Editing a minibinder against a universal stress protein

Our target is a universal stress protein from Actinokineospora, possibly just one domain of it.

Target sequence: MKDGLAVIVVGVDGSQASLNAFAWSAGMARRENARLVLVYVEPLANPAYWTGVGVAGAREAAVAYVDELHLDGTRYLDPIGVPWEVVHISGDPARGIEAAAEQVGADCIVVGRSRHGRVTRNLISDAARPVVVVP

Starting binder: SAAYRAARRIARATGRENPRPVVRGGIIRLRLRQSAEDFGDLSVFVPPPEREEDRYLTVYYRRQPGDPPER

The structures and effects we discuss are a model's predictions, plausible but never measured.

We begin with A3P+R29I. The binder's A3, in its first helix, grazes target A128, R129 and P130, while R29, in its second strand, has no lasting contact. The pair improves predicted binding and becomes our baseline, the design we edit next. P3 only brushes target A128 and P130, and I29 stays clear, so contacts don't explain the gain. Proline may steady the helix's start, and isoleucine suits strands.

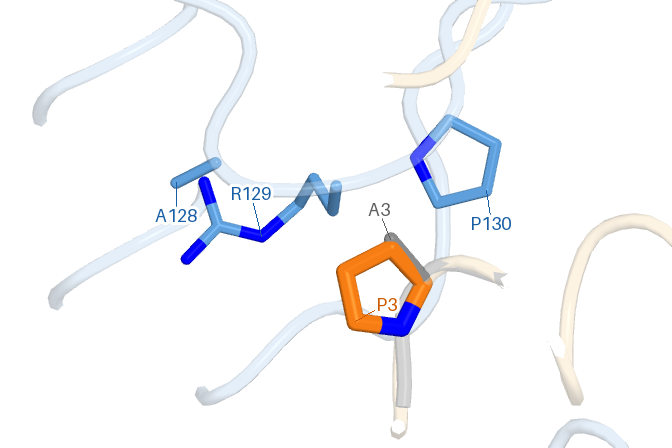
A3P beside target A128, R129 and P130, with the old side chain gray, the new one orange and target residues blue. Dashes in these pictures mark polar contacts in a single prediction; the discussion ignores those that don't recur across predictions.

Round two is A13G+L42N. Helix residue A13 rests on target M28, and loop residue L42 on target A23 and Y76. The modelled interaction suffers, so we keep the baseline. G13 trades M28 for a backbone hydrogen bond to target R31, and N42 retains only Y76. Both edits remove nonpolar surface, a likely cost on these greasy patches.

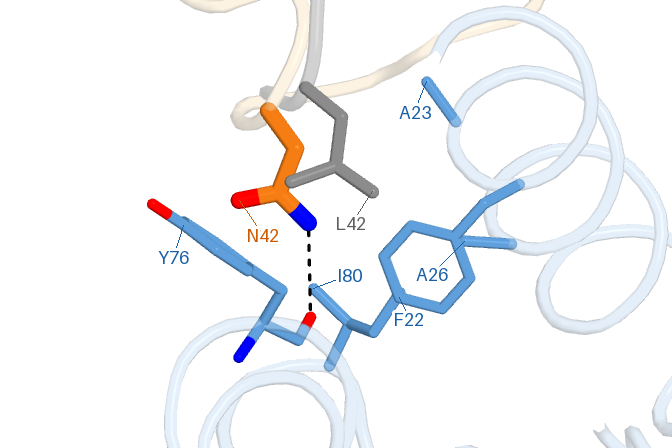
L42N amid target F22, A23, A26, Y76 and I80.

Next comes A6R+Y60V. Helix residue A6 sits against target P130. Y60, in the third strand, covers target I124 and V133 and pairs its backbone with target V131. For this binder, the combination is predicted to be binding-neutral, and we leave it behind. R6 adds target L5 and a salt bridge to target D107, while V60 loses V133 but keeps the pairing. Gain and loss may cancel, or neither may matter much.

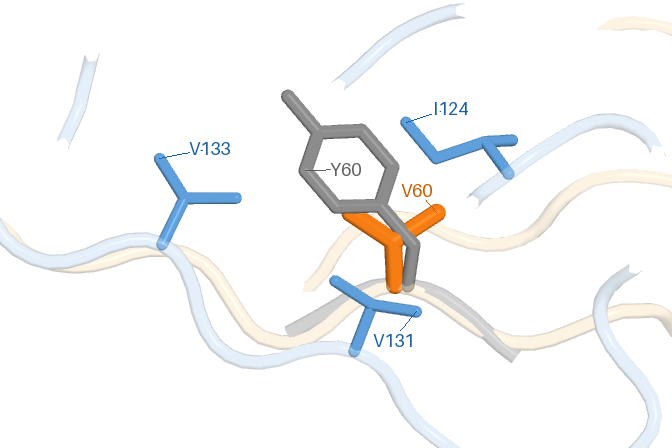
Y60V with target I124, V131 and V133.

Round four tries R16Q+L57V. Loop residue R16 holds no contact, and L57, in the third strand, leans on target W24. In this variant, the computed bond with the target is stronger than in the baseline, so both edits stay. Q16 remains free, but V57 touches target V134 as well as W24. Compact, strand-loving valine may fit better, though we can't separate the edits.

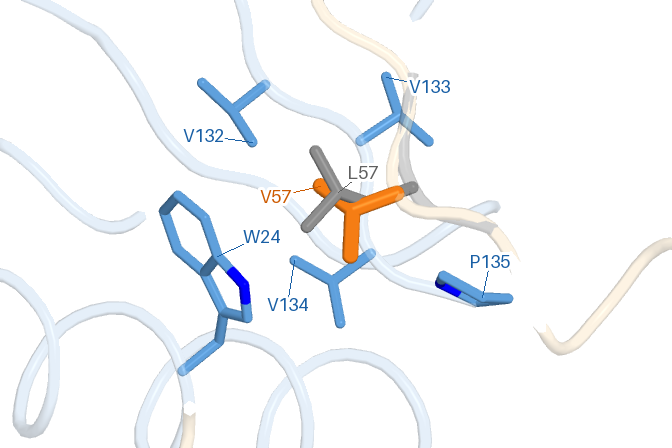
L57V among target W24, V132, V133, V134 and P135.

Now take A6L+Y61I, where both old residues touch target P130, Y61 from the third strand. My guess, following the model, is that binding is unchanged, and the baseline stands. L6 adds target G4, and I61 adds target A128 and R129. Extra contact around this loop apparently buys little.

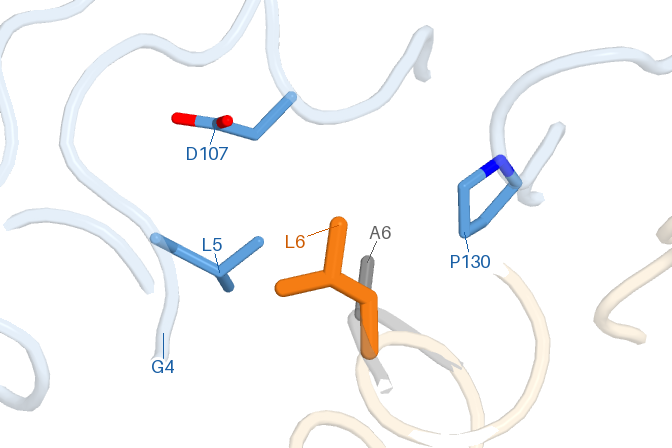
A6L near target G4, L5, D107 and P130.

Round six makes two loop edits, D38Y+R51D. D38 has a backbone hydrogen bond to target R31, and R51 sits near the like-charged target R113. The pair weakens predicted binding and is dropped. Y38 lies against target W24, M28 and R31 but loses the hydrogen bond, while D51 finds no partner. That bond may be worth more than the added packing.

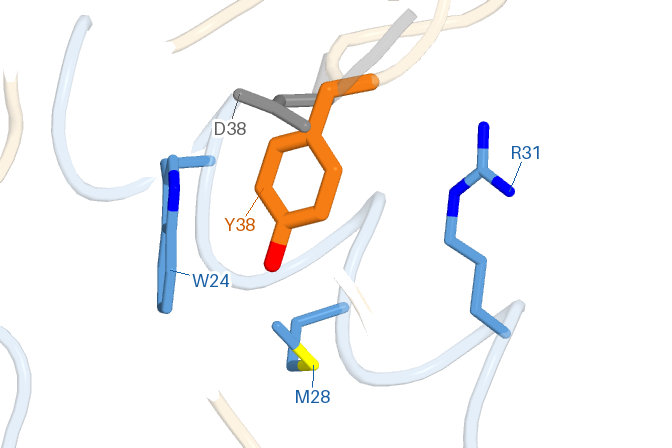
D38Y with target W24, M28 and R31.

We move to P3F+V57F. P3 skims target A128 and P130, and V57 meets target W24 and V134. The interaction is predicted to suffer, so neither edit stays. F3 settles onto target A128, R129 and P130, while F57 keeps W24 but swaps V134 for target V132. The ring may be too bulky at 57, or the helix may miss its proline.

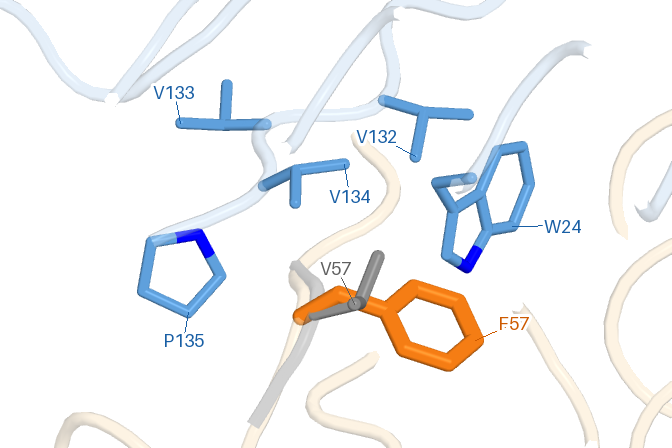
V57F among target W24, V132, V133, V134 and P135.

Round eight is V46S+P47L, loop neighbors resting on target N20 and Q16 respectively. For this binder, the pair is expected to hinder binding, and we discard it. S46 only grazes those two residues, while L47 still meets Q16, and binder D41 gains a salt bridge to target R30. Replacing valine and proline probably loosens the loop.

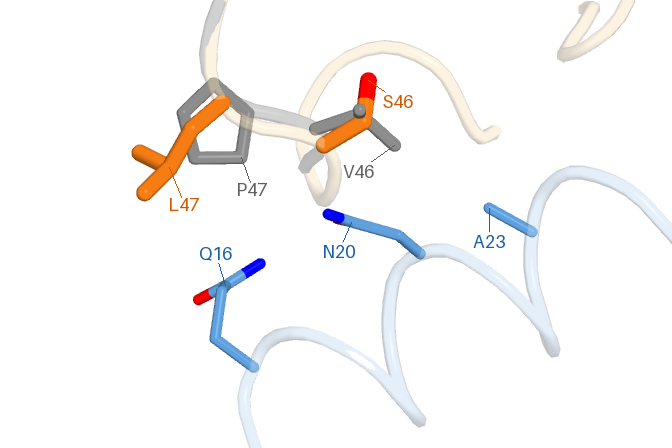
V46S and P47L beside target Q16, N20 and A23.

Then we have A6W+Y60V, again editing the alanine on target P130 and the tyrosine over target I124 and V133. The variant's modelled bond is about as strong as the baseline's, which we retain. W6 spreads across target L5, D107, R129 and P130, and V60 again loses V133 while keeping its backbone pairing. That pairing plausibly matters more than the ring.

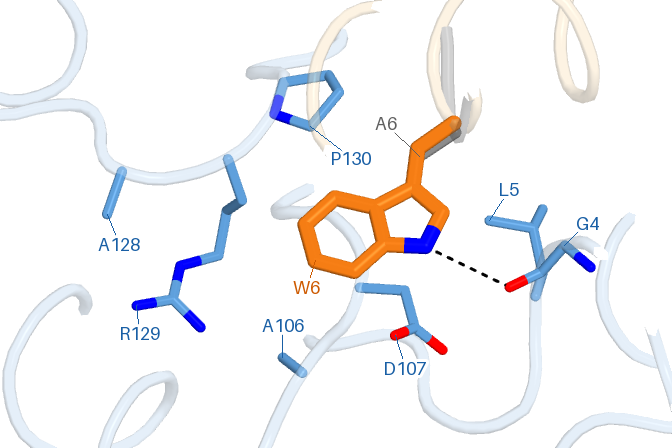
A6W with target G4, L5, A106, D107, A128, R129 and P130.

Round ten tries A6Q+A7Y. A6 rests on target P130, which A7 just brushes. My guess from the prediction is that this weakens binding severely, so it goes. Q6 hydrogen-bonds to target D107 and Y7 gains nothing, while binder I10 loses target W24 and binder Y61 loses P130. Since position 6 has accepted large residues, I suspect the tyrosine disturbs the helix's seating.

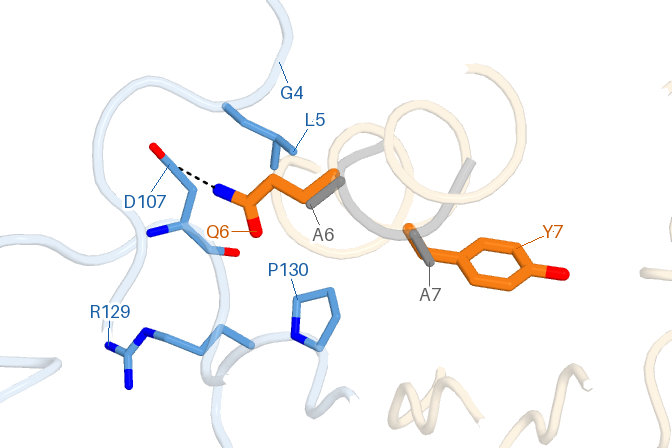
A6Q and A7Y near target G4, L5, D107, R129 and P130.

Next is A6G+E37N. A6 touches target P130, and loop residue E37 makes a backbone hydrogen bond to target R31. The pair has no appreciable effect on predicted binding and isn't kept. G6 only skims target L5 and P130, and N37 preserves the bond, presumably because a backbone interaction needs no particular side chain.

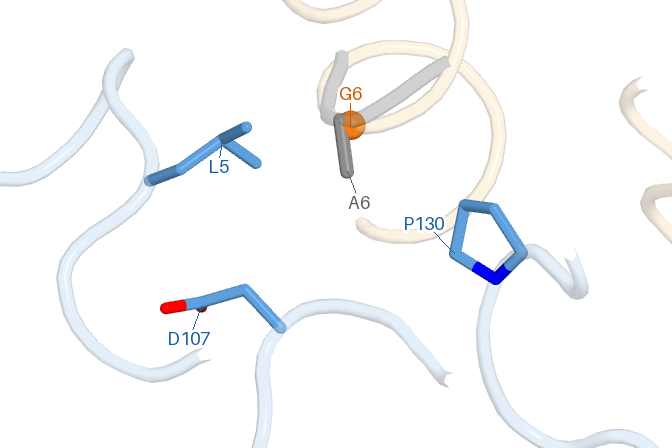
A6G beside target L5, D107 and P130.

Round twelve exchanges aromatics with Y60W+Y61F. Y60 covers target I124 and V133, and Y61 covers target P130. The computed interaction is essentially unaffected, and the baseline holds. W60 gives up V133 but keeps I124 and the backbone pairing, while F61 stays on P130. Neither tyrosine hydroxyl seems essential.

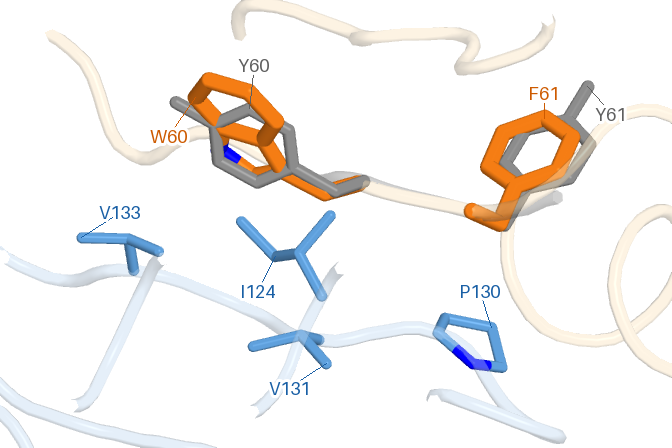
Y60W and Y61F with target I124, P130, V131 and V133.

Now consider F39L+F45A, both in the long loop. F39 lies on target A23 and W24, and F45 on target Y76. For this binder, the pair hinders modelled binding, so we set it aside. A45 still reaches Y76, but L39 loses W24, and binder E37 and D38 lose their bonds to target R31. The smaller side chains may let the loop shift.

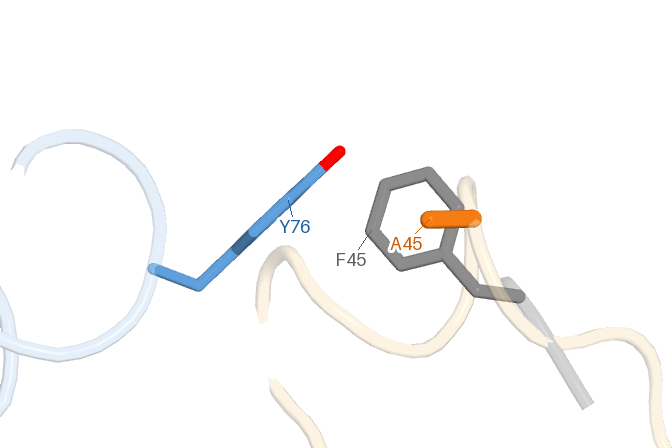
F45A next to target Y76.

Round fourteen edits the third strand with Y56H+V59F. Y56 lightly touches target V133 and P135, and V59 nestles against target V132. The predicted bond is far weaker than the baseline's, and we drop both edits. Neither new residue holds a contact, and binder D38 loses its bond to target R31. Perhaps phenylalanine cannot fit valine's space, though H56 may share responsibility.

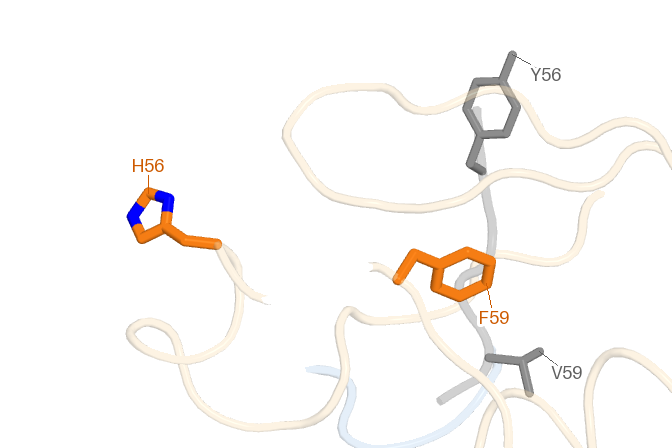
V59F and Y56H, with the old binder laid onto the new pose and no target residue close enough to draw.

We turn to Y4R+V44P, in the first helix and the long loop, where neither old residue engages the target. My guess, given the model, is that this strengthens binding, and it becomes the baseline. The new residues don't engage it either, though binder A7 settles onto target P130. The benefit may be indirect, perhaps from proline stiffening the loop.

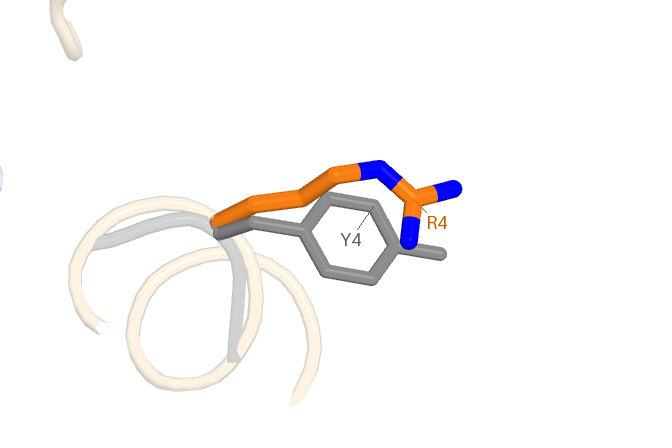
Y4R, with no target residue close enough to draw.

Round sixteen is V57Y+R62N. V57 touches target W24 and V134, and R62, further along the strand, hydrogen-bonds to the backbone of target S125. The pair weakens computed binding and is not adopted. N62 bonds to the backbone of target I124 and A127 instead. Y57 trades V134 for target V132, as phenylalanine did, again suggesting that rings fit poorly here.

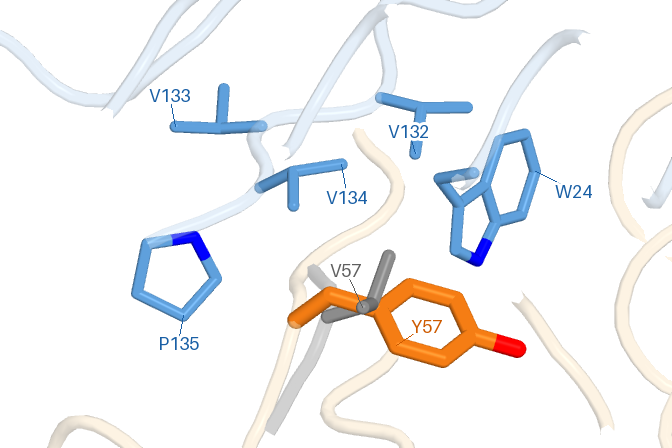
V57Y among target W24, V132, V133, V134 and P135.

Next we try E37R+F45H. E37 bonds through backbone to target R31, and F45 does likewise to target Q16 while leaning on target Y76. The predicted interaction is about unchanged, so the baseline stays. R37 keeps its bond despite the charge reversal, and H45 loses Q16 but retains Y76. A more polar ring seems adequate there.

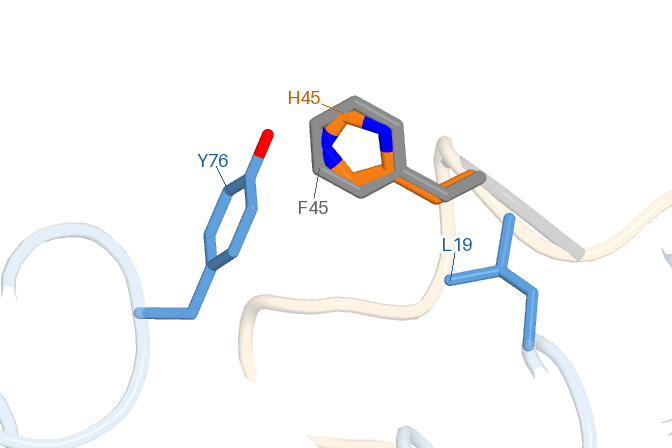
F45H beside target L19 and Y76.

Round eighteen is F39R+P47A. F39 covers target A23 and W24, and P47 meets target Q16. For this binder, the edits are predicted to hinder binding, and we reject them. Both positions lose hold of the target. Charged arginine is probably a poor match for that nonpolar patch, and alanine lacks proline's rigidity.

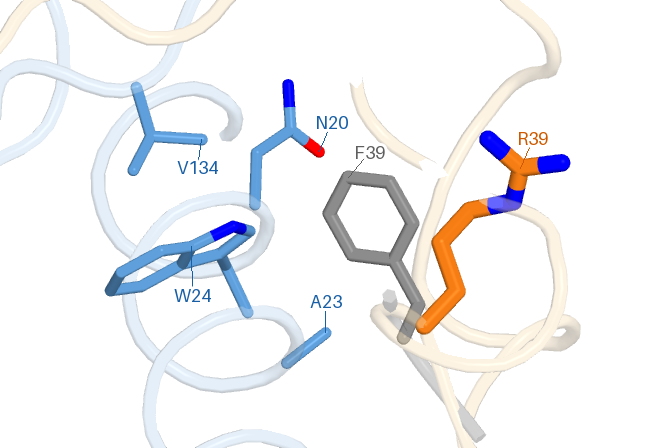
F39R with target N20, A23, W24 and V134.

Then comes P3N+F39L. P3 brushes target A128 and P130, and F39 rests on target A23 and W24. The variant's modelled bond is weaker than the baseline's, so we keep neither edit. N3 hydrogen-bonds to the backbone of A128, and L39 keeps both partners this time. Yet binder A7 loses P130, and binder E37 again loses target R31. Phenylalanine may position the loop better, although losing proline could also matter.

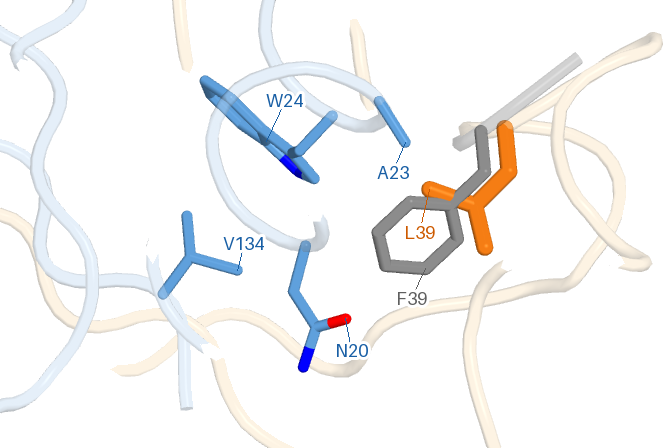
F39L with target N20, A23, W24 and V134.

The best design therefore carries A3P+Y4R+R16Q+R29I+V44P+L57V. Its modelled interface is confident, and its predicted binding is far better than the start's.

Final binder: SAPRRAARRIARATGQENPRPVVRGGIIILRLRQSAEDFGDLSPFVPPPEREEDRYVTVYYRRQPGDPPER

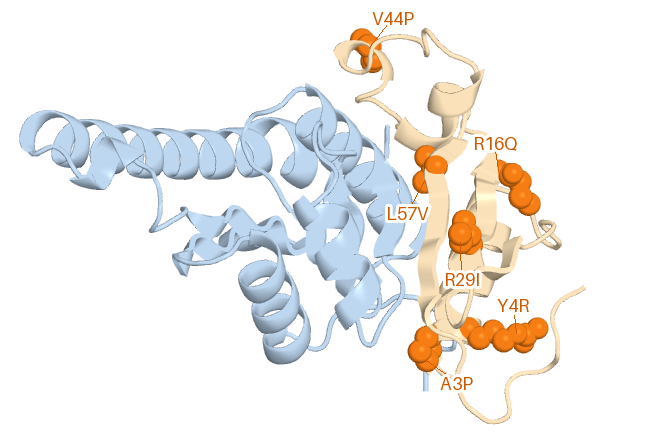
The final complex, with the target pale blue, the binder pale orange and side chains that differ from the start as orange spheres.

So what does this target want? The predictions favor a binder strand that pairs, through positions 58 and 60, with target V133 and V131, and carries compact valines at 57 and 59. They favor a helix with small A7 by target P130, nonpolar I10 against target W24 and C108, and A13 on target M28. In the loop, they favor aromatic F39 on target A23 and W24, nonpolar L42 by target Y76, V46 and P47 on target N20 and Q16, and intact backbone bonds to target R31. Salt bridges from binder R9 to target E32 and binder D54 to target R113 persist, though we never edited them.

Binder positions 6, 37, 60 and 61 look tolerant, and prolines at 3 and 44 may help by holding the binder's shape. The predictions argue against rings at 7, 57 and 59, against replacing F39, and against polar residues at 42 and 46. Because the edits always came in pairs, each single-position lesson remains an inference.